Designing a helical minibinder for a Streptomyces peptidoglycan binding-like protein

The target, a peptidoglycan binding-like domain-containing protein from Streptomyces: MTSPASKAPEADRTADEGAETLDETPRPEPAPVLSKGMSGAEVLEMQRRLNQIGRSLKVEEDGQYNGNEVRAISRYQNMFGVEGDPQGVYGPATRSSLESRTQV

The starting binder, 91 residues long: NAEELREEIIEVLVELRFIRAEFSRAMREFEERYRNATSKDERRSLEKHFKKRSRNLDTELRFAERDLNRLVRKYFKAVKKEKKKKKKKKD

Backbone model:
């Protein structure tokens, strides 16, 4: 009539923590930092957003990050007081600023 | 041509709106931080920062206003030129 209590105490606790964390864990994937020499869809989106601000920030929408994008991003950062990213580099602070005032 | 210049003018007007909105945001941020500052050194630092921000924004405003004035003058010239063409065809 004696039930063994030592059968499965610690395996159940480990399994419970693993399953719960996976289902409810937010999936924050950091957006890529974009800089000179890069290309692709993220660069194209950046260019489209810059072109919504104004004439002084206009760039060709070709998905290529070259000297024109370096100049435009640097000017954007100065115009809107963006801090925390290198000058001419589209990092998290610059992306957050630009995305907050533009639409895709 | 006049249509193309009109589109360029609209783009400058859009830029002016963004610059003015940033001026307002920067001023509100300064006022809030100045009100919450606890030392003279902190207040002096905030004043220097906002003065630099406002000077830079004023420079951007002046560039955009000069561009706008130039484009508007070209636009009126283009409109007059196109009206003269329409009158000559009608006559």
């Amino acid at each position: 009539m004696t039930s063994p209590a030592s059968k499965a105490p610690e395996a159940d606790r480990t399994a419970d923590e693993g399953a719960e964390t996976l289902d409810e864990t937010p999936r924050p994937e950091p957006a890529p930092v974009l800089s000179k020499g890069m290309s692709g869809a993220e660069v194209l989106e950046m260019q489209r957003r810059l072109n919504q601000i104004g004439r002084s920030l206009k760039v060709e929408e070709d998905g290529q990050y070259n000297g024109n994008e370096v100049r435009a991003i640097s000017r954007y950062q100065n115009m809107f007081g963006v801090e925390g990213d290198p000058q001419g580099v589209y990092g998290p602070a610059t992306r957050s600023s630009l995305e907050s005032r533009t639409q895709v | 041509n006049a249509e193309e210049l009109r589109e360029e003018i609209i783009e400058v007007l859009v830029e002016l709106r963004f610059i003015r909105a940033e001026f307002s945001r920067a001023m509100r941020e300064f006022e809030e931080r100045y009100r919450n500052a606890t030392s003279k050194d902190e207040r002096r630092s905030l004043e220097k920062h906002f003065k630099k921000r406002s000077r830079n924004l004023d420079t951007e405003l002046r560039f955009a206003e000069r561009d706008l004035n130039r484009l508007v003058r070209k636009y009126f010239k283009a409109v007059k030129k196109e009206k003269k063409k329409k009158k000559k065809k009608k006559d």

Two binder helices lie across a site that combines the target's basic R55, R75 and R101 with its nonpolar I53, M79 and F80. Every structure and binding verdict here comes from a computed model of the interface, not from measurement. Each round is judged against the reference, the best design so far, and swaps carry forward only when they produce a new reference.

Problem 1. What does E60D+R70H, in the binder's second helix, do?

Solution. Predicted affinity decreases sharply. Binder E60 pairs with target R75 and rests on M79, while binder R70 sits near the like-charged target R55. The shorter aspartate may fall short of its partner, but the variant has no reliable placement to confirm this.

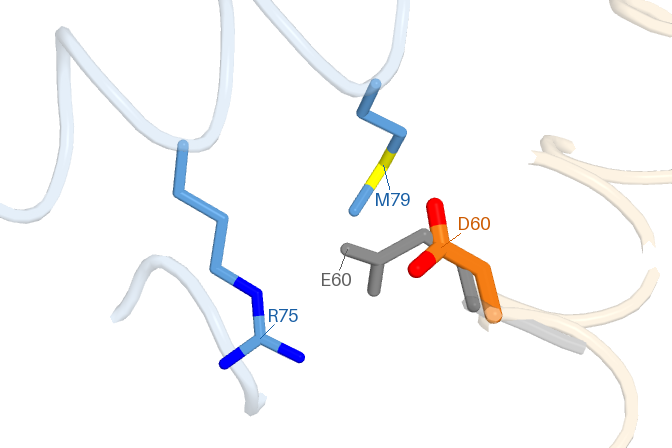
E60D overlaid on the earlier pose, with the old side chain gray, the new one orange, and target R75 and M79 blue. Dashes in these pictures mark polar contacts in a single prediction; the description keeps to bonds found in a majority of the models.

Problem 2. How does E8Y, in the first helix, fare?

Solution. It scores above the starting design and becomes the reference. Position 8 gives up its salt bridge to target R55 but still lies against that residue. An aromatic ring plausibly offers arginine's flat, charged end a better surface.

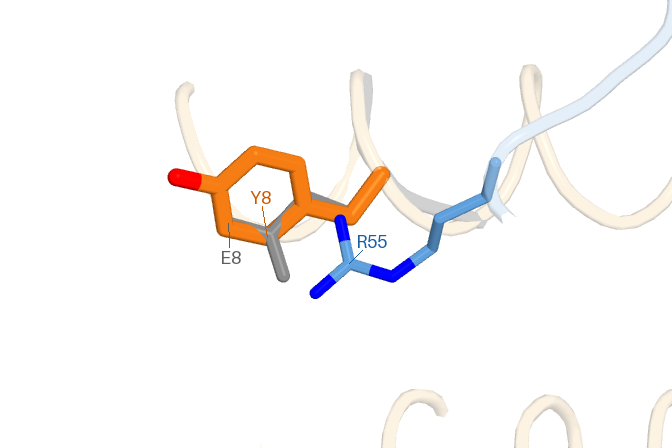
E8Y beside target R55.

Problem 3. What follows from F18M+T59K, one swap in each helix?

Solution. The pair is predicted to stabilize the complex, and both swaps join the reference. Flexible M18 keeps phenylalanine's contacts with target I53 and F80 but leaves R101. Binder K59 grazes target N78, where threonine had no lasting partner. Elsewhere, binder H49 gains a hydrogen bond to target E83 and binder L57 meets target M79, while binder E11 releases target K58. Neither swap can claim the gain alone.

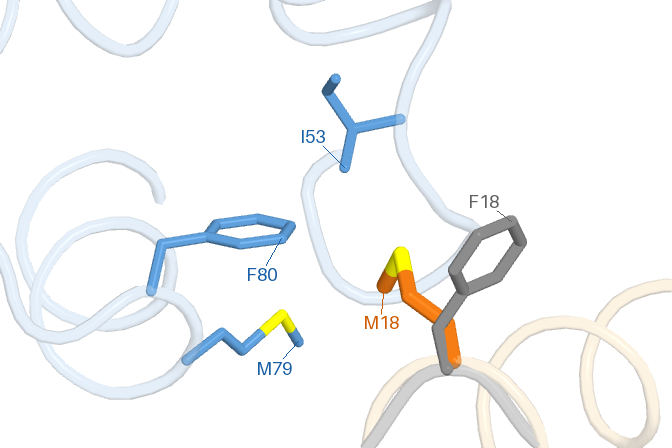
F18M near target I53, M79 and F80, with the old binder overlaid on the new pose.

Problem 4. Where does E11Y+F63P leave the design?

Solution. It scores far below the reference, with no dependable pose. In the reference, binder E11 forms a salt bridge with target R55, and binder F63 covers target S56 and R75. Tyrosine removes the charge and proline probably distorts the second helix, so either could be responsible.

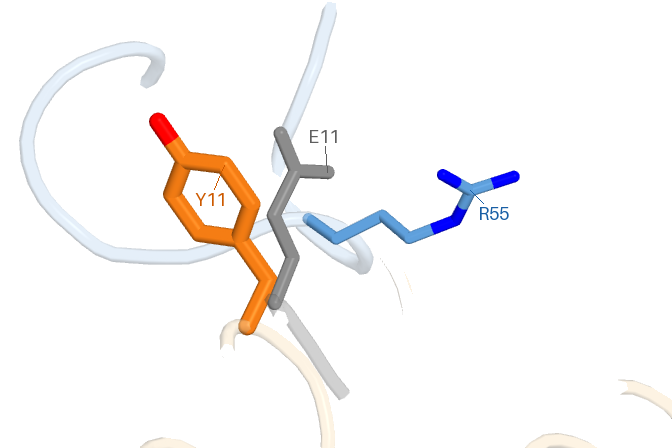
E11Y beside target R55.

Problem 5. What if E15D shortens an acid in the first helix?

Solution. Predicted affinity is essentially unchanged, and the reference stands. Aspartate loses touch with target M79 but preserves the hydrogen bonds to the target's R55 and S56 backbone and S56 side chain. Those bonds appear to matter more than the extra carbon.

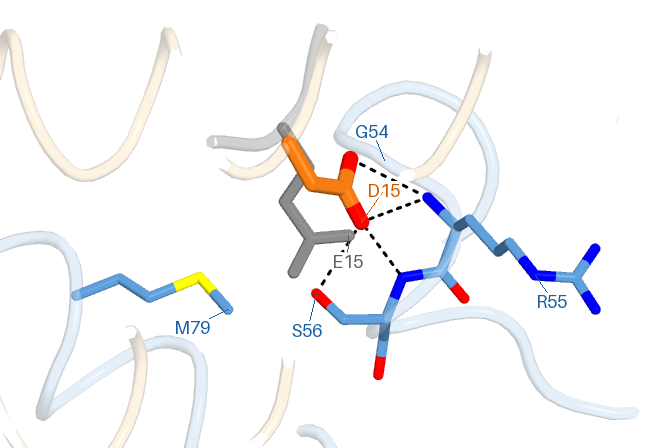
E15D among target G54, R55, S56 and M79.

Problem 6. What comes of E15T+K59S?

Solution. The swaps are predicted to destabilize the complex greatly. Binder T15 only brushes target G54, R55 and S56, binder S59 has no stable partner, and binder E11 loses its bridge to target R55. A short hydroxyl side chain probably cannot replace the carboxylate's hydrogen bonds.

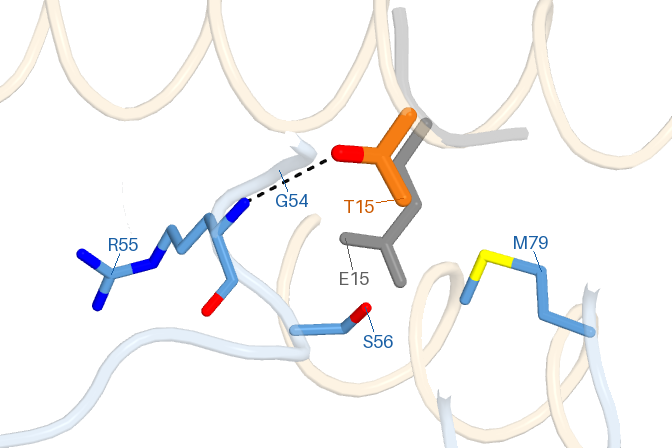
E15T with target G54, R55, S56 and M79.

Problem 7. How does L61Y+N69K, in the second helix, compare?

Solution. It scores about level with the reference and is set aside. Neither position engages the target steadily before or after, which likely explains the indifference.

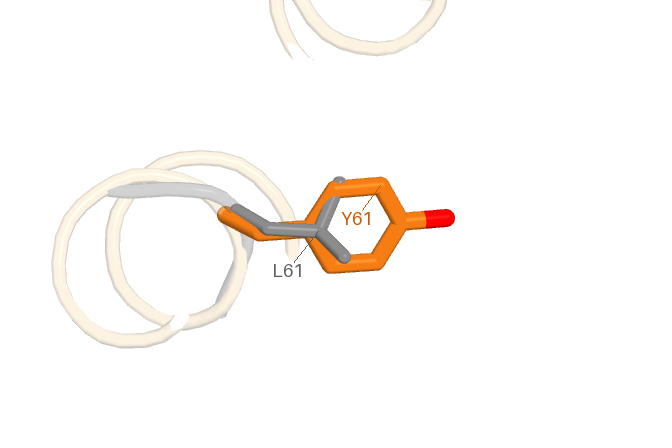
L61Y, with no target residue close enough to draw.

Problem 8. What happens with E15Y+N56K?

Solution. Predicted affinity decreases steeply. Tyrosine lies against target G54, S56, L57 and M79 without the acid's hydrogen bonds, and binder D67 loses its bridge to target R55. Binder K56 touches target N78, as asparagine did. Bulk at position 15 seems a poor substitute for polar bonding.

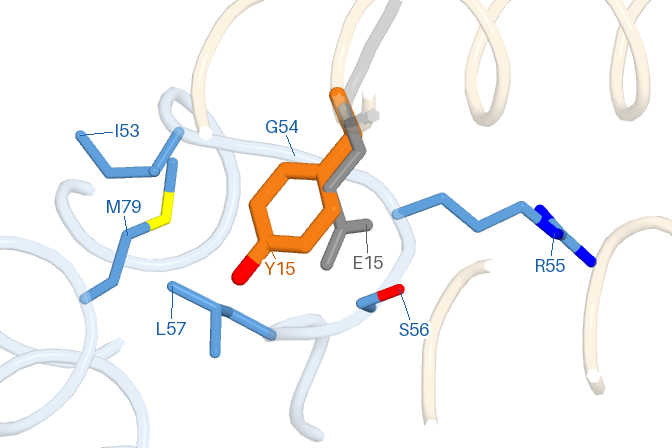
E15Y amid target I53 through L57 and M79.

Problem 9. What is the effect of M18F+F63Y?

Solution. The design scores below the reference. Binder F18 regains target R101, but binder Y63 leaves target S56 and only skims R75. The links from binder H49 to target E83 and binder L57 to target M79 also vanish. Both arrived with M18, hinting that methionine allows a better seating, though the new hydroxyl may also cost something.

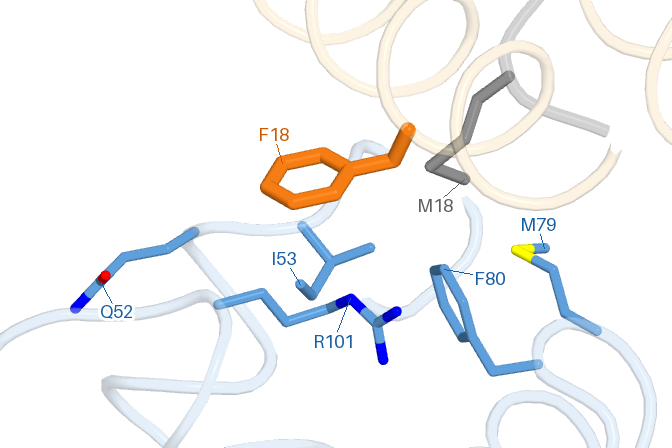
M18F near target Q52, I53, M79, F80 and R101.

Problem 10. How does the complex respond to Y8K+E60Q?

Solution. The pair is predicted to destabilize it severely, and no trustworthy pose emerges. Lysine replaces the ring beside target R55 with a like charge, while glutamine cannot form binder E60's salt bridge to target R75. Both are plausible penalties at so basic a site.

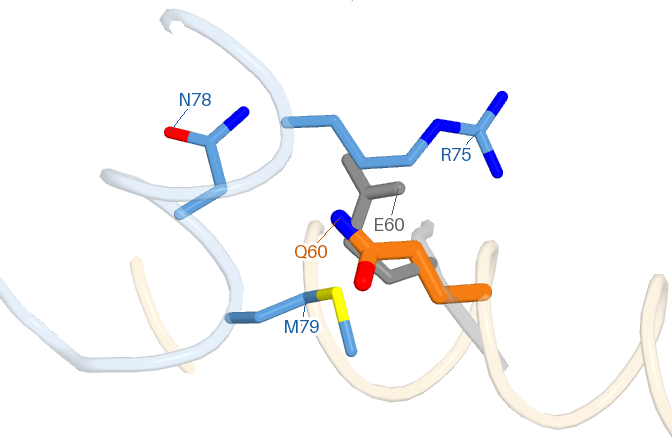
E60Q with target R75, N78 and M79.

Problem 11. What does F63G do by itself?

Solution. It scores far below the reference. Glycine abandons target S56 and R75, and binder E60 loses its bridge to that arginine. This single swap shows that position 63 matters in the model, probably through the ring's packing and perhaps because glycine loosens helices.

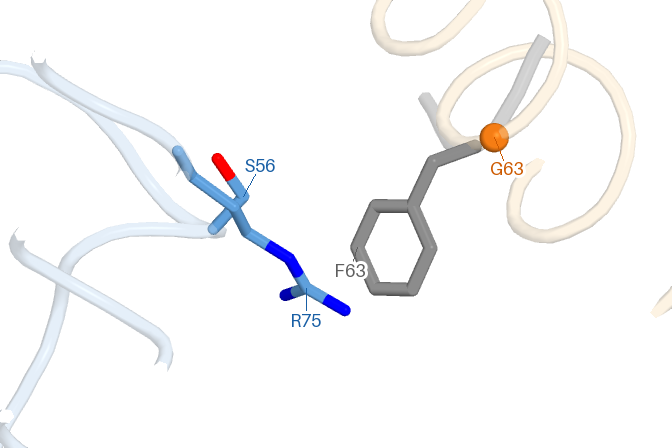
F63G beside target S56 and R75.

Problem 12. What should we expect from E22K+K59P?

Solution. Predicted affinity decreases greatly, and the binder's placement becomes uncertain. In the reference, binder E22 leans on target F80 and pairs with R101. Lysine could repel that arginine, and proline could kink the second helix, but this round cannot separate the two.

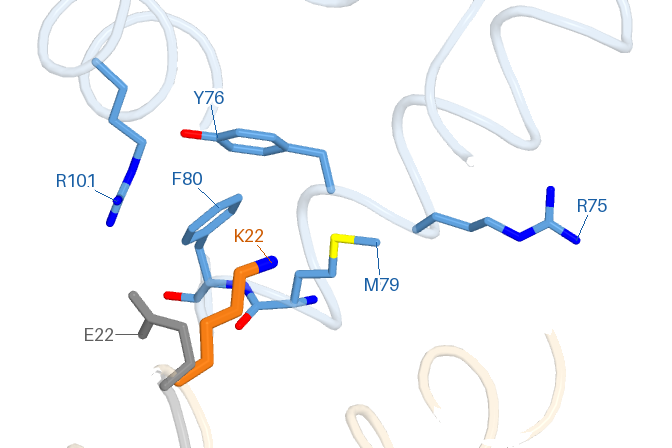
E22K overlaid on the earlier pose, near target M79, F80 and R101.

Problem 13. How does E15S+K59V turn out?

Solution. It scores well below the reference, a large loss. Serine makes only glancing contact with target I53 through S56, and valine finds no regular partner. Binder R53 also loses its hydrogen bonds to the target's N78 and M79 backbone. The missing carboxylate is again the likely cause, although position 59 changes too.

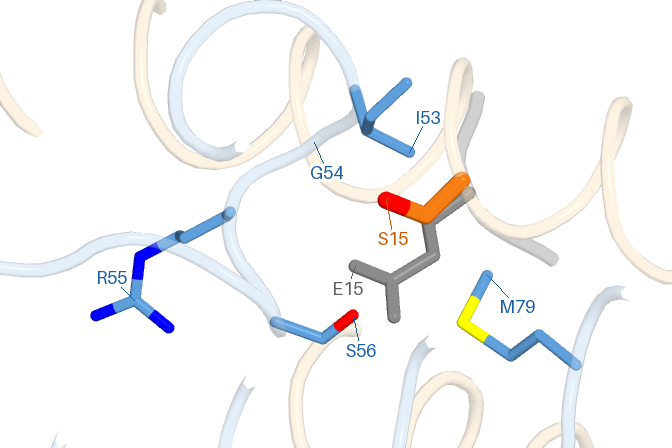
E15S among target I53 through S56 and M79.

Problem 14. What results from E15D+D67L?

Solution. Predicted affinity increases, and both swaps enter the reference. Binder D15 retains the hydrogen bonds, while L67, in the second helix, trades a salt bridge with target R55 for packing against R55 and S56. Because E15D alone was neutral, leucine probably supplies the gain by covering the arginine's nonpolar stem. It comes even though binder E22 and E60 lose their bridges to target R101 and R75.

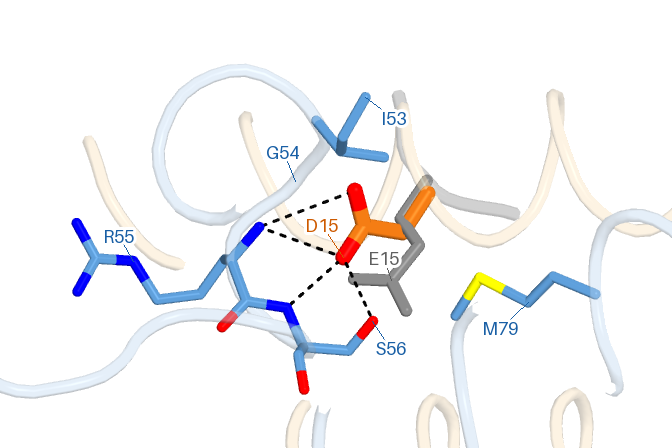
E15D with target I53 through S56 and M79.

Problem 15. What do two first-helix glutamines, E11Q+I19Q, bring?

Solution. They are predicted to destabilize the complex strongly. Binder Q11 loses the salt bridge and scarcely reaches target R55. Binder Q19 still meets target M79, but a polar amide presumably suits methionine less than isoleucine does.

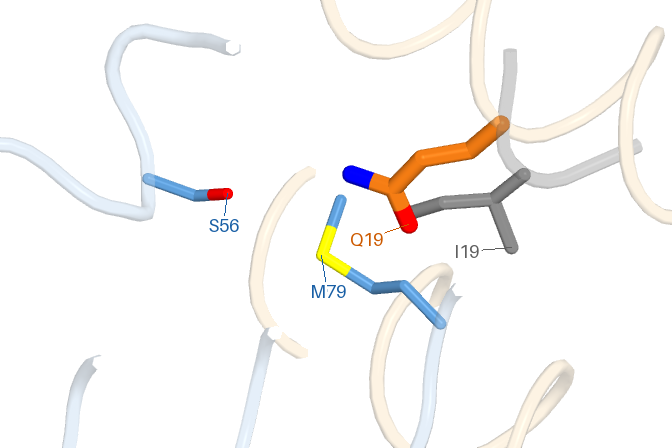
I19Q beside target S56 and M79.

Problem 16. Where does M18W+E22I land?

Solution. It scores below the reference. Both new side chains touch target F80, but position 18 loses target I53, and binder R53 slips off target F80. Tryptophan may be too large to fit as methionine does, though isoleucine could share the blame.

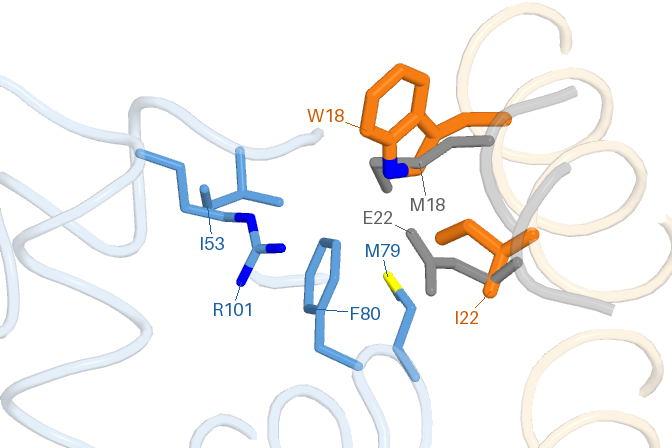
M18W+E22I near target I53, M79, F80 and R101.

Problem 17. What about Y8F+L57M?

Solution. Predicted affinity holds roughly steady, so the reference stays. Binder F8 still rests on target R55, suggesting that the ring matters more than its hydroxyl. Binder M57 touches target N78 and M79 only lightly, while binder E22 recovers its bridge to target R101.

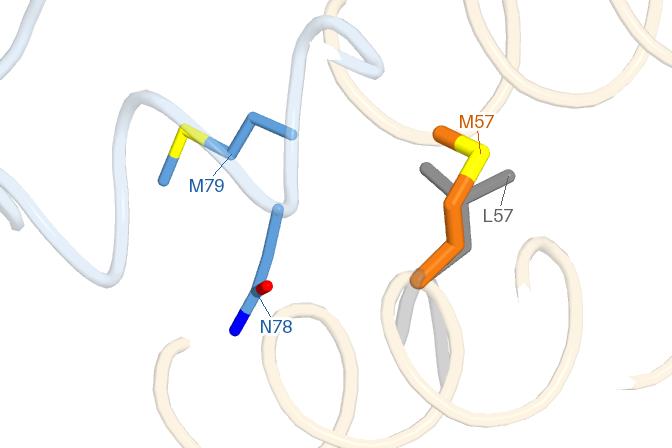
L57M beside target N78 and M79.

Problem 18. How does E7R+R35K, in the first helix, perform?

Solution. It scores about the same as the reference and is not kept. Neither position has a persistent target contact in either design, which is presumably why even a charge reversal is tolerated.

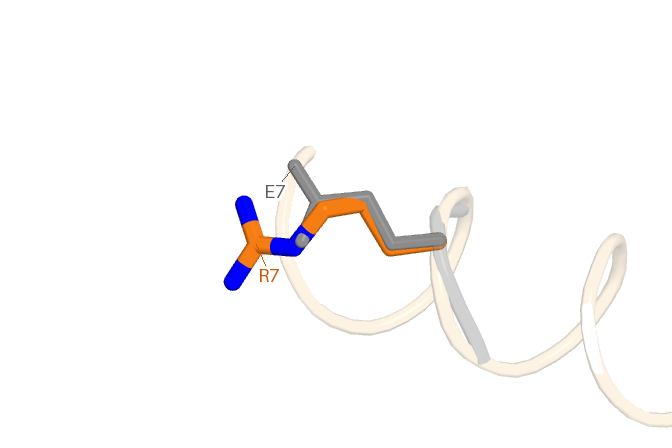
E7R, with no target residue near enough to show.

The best design comes from round 14 and carries E8Y+E15D+F18M+T59K+D67L. It scores far above the start, with a confidently predicted interface.

Its sequence: NAEELREYIIEVLVDLRMIRAEFSRAMREFEERYRNATSKDERRSLEKHFKKRSRNLDKELRFAERLLNRLVRKYFKAVKKEKKKKKKKKD

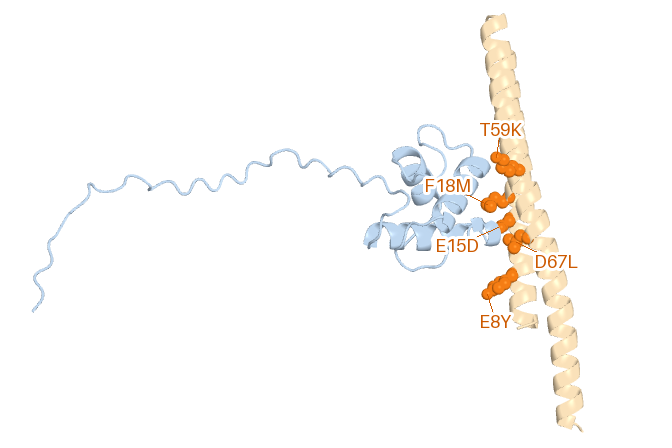
The final complex, with the target pale blue, the binder pale orange, and side chains that differ from the start as orange spheres.

What, then, does this target want? Around target R55, the predictions favor an aromatic ring at binder position 8, an acid at 11 and leucine at 67. They favor aspartate or glutamate at binder position 15, hydrogen bonding to target R55 and S56. Against the target's nonpolar I53, M79 and F80, they prefer binder M18 and I19, and beside target R75 they prefer binder E60 and F63.

The predictions disfavor losing the acid at 15 or the ring at 63. They also argue against large rings at 18, a polar residue at 19, lysines facing the target's arginines, and proline within the second helix, although these warnings rest on paired swaps. Binder positions 7, 35, 61 and 69, away from the interface, appear to tolerate change.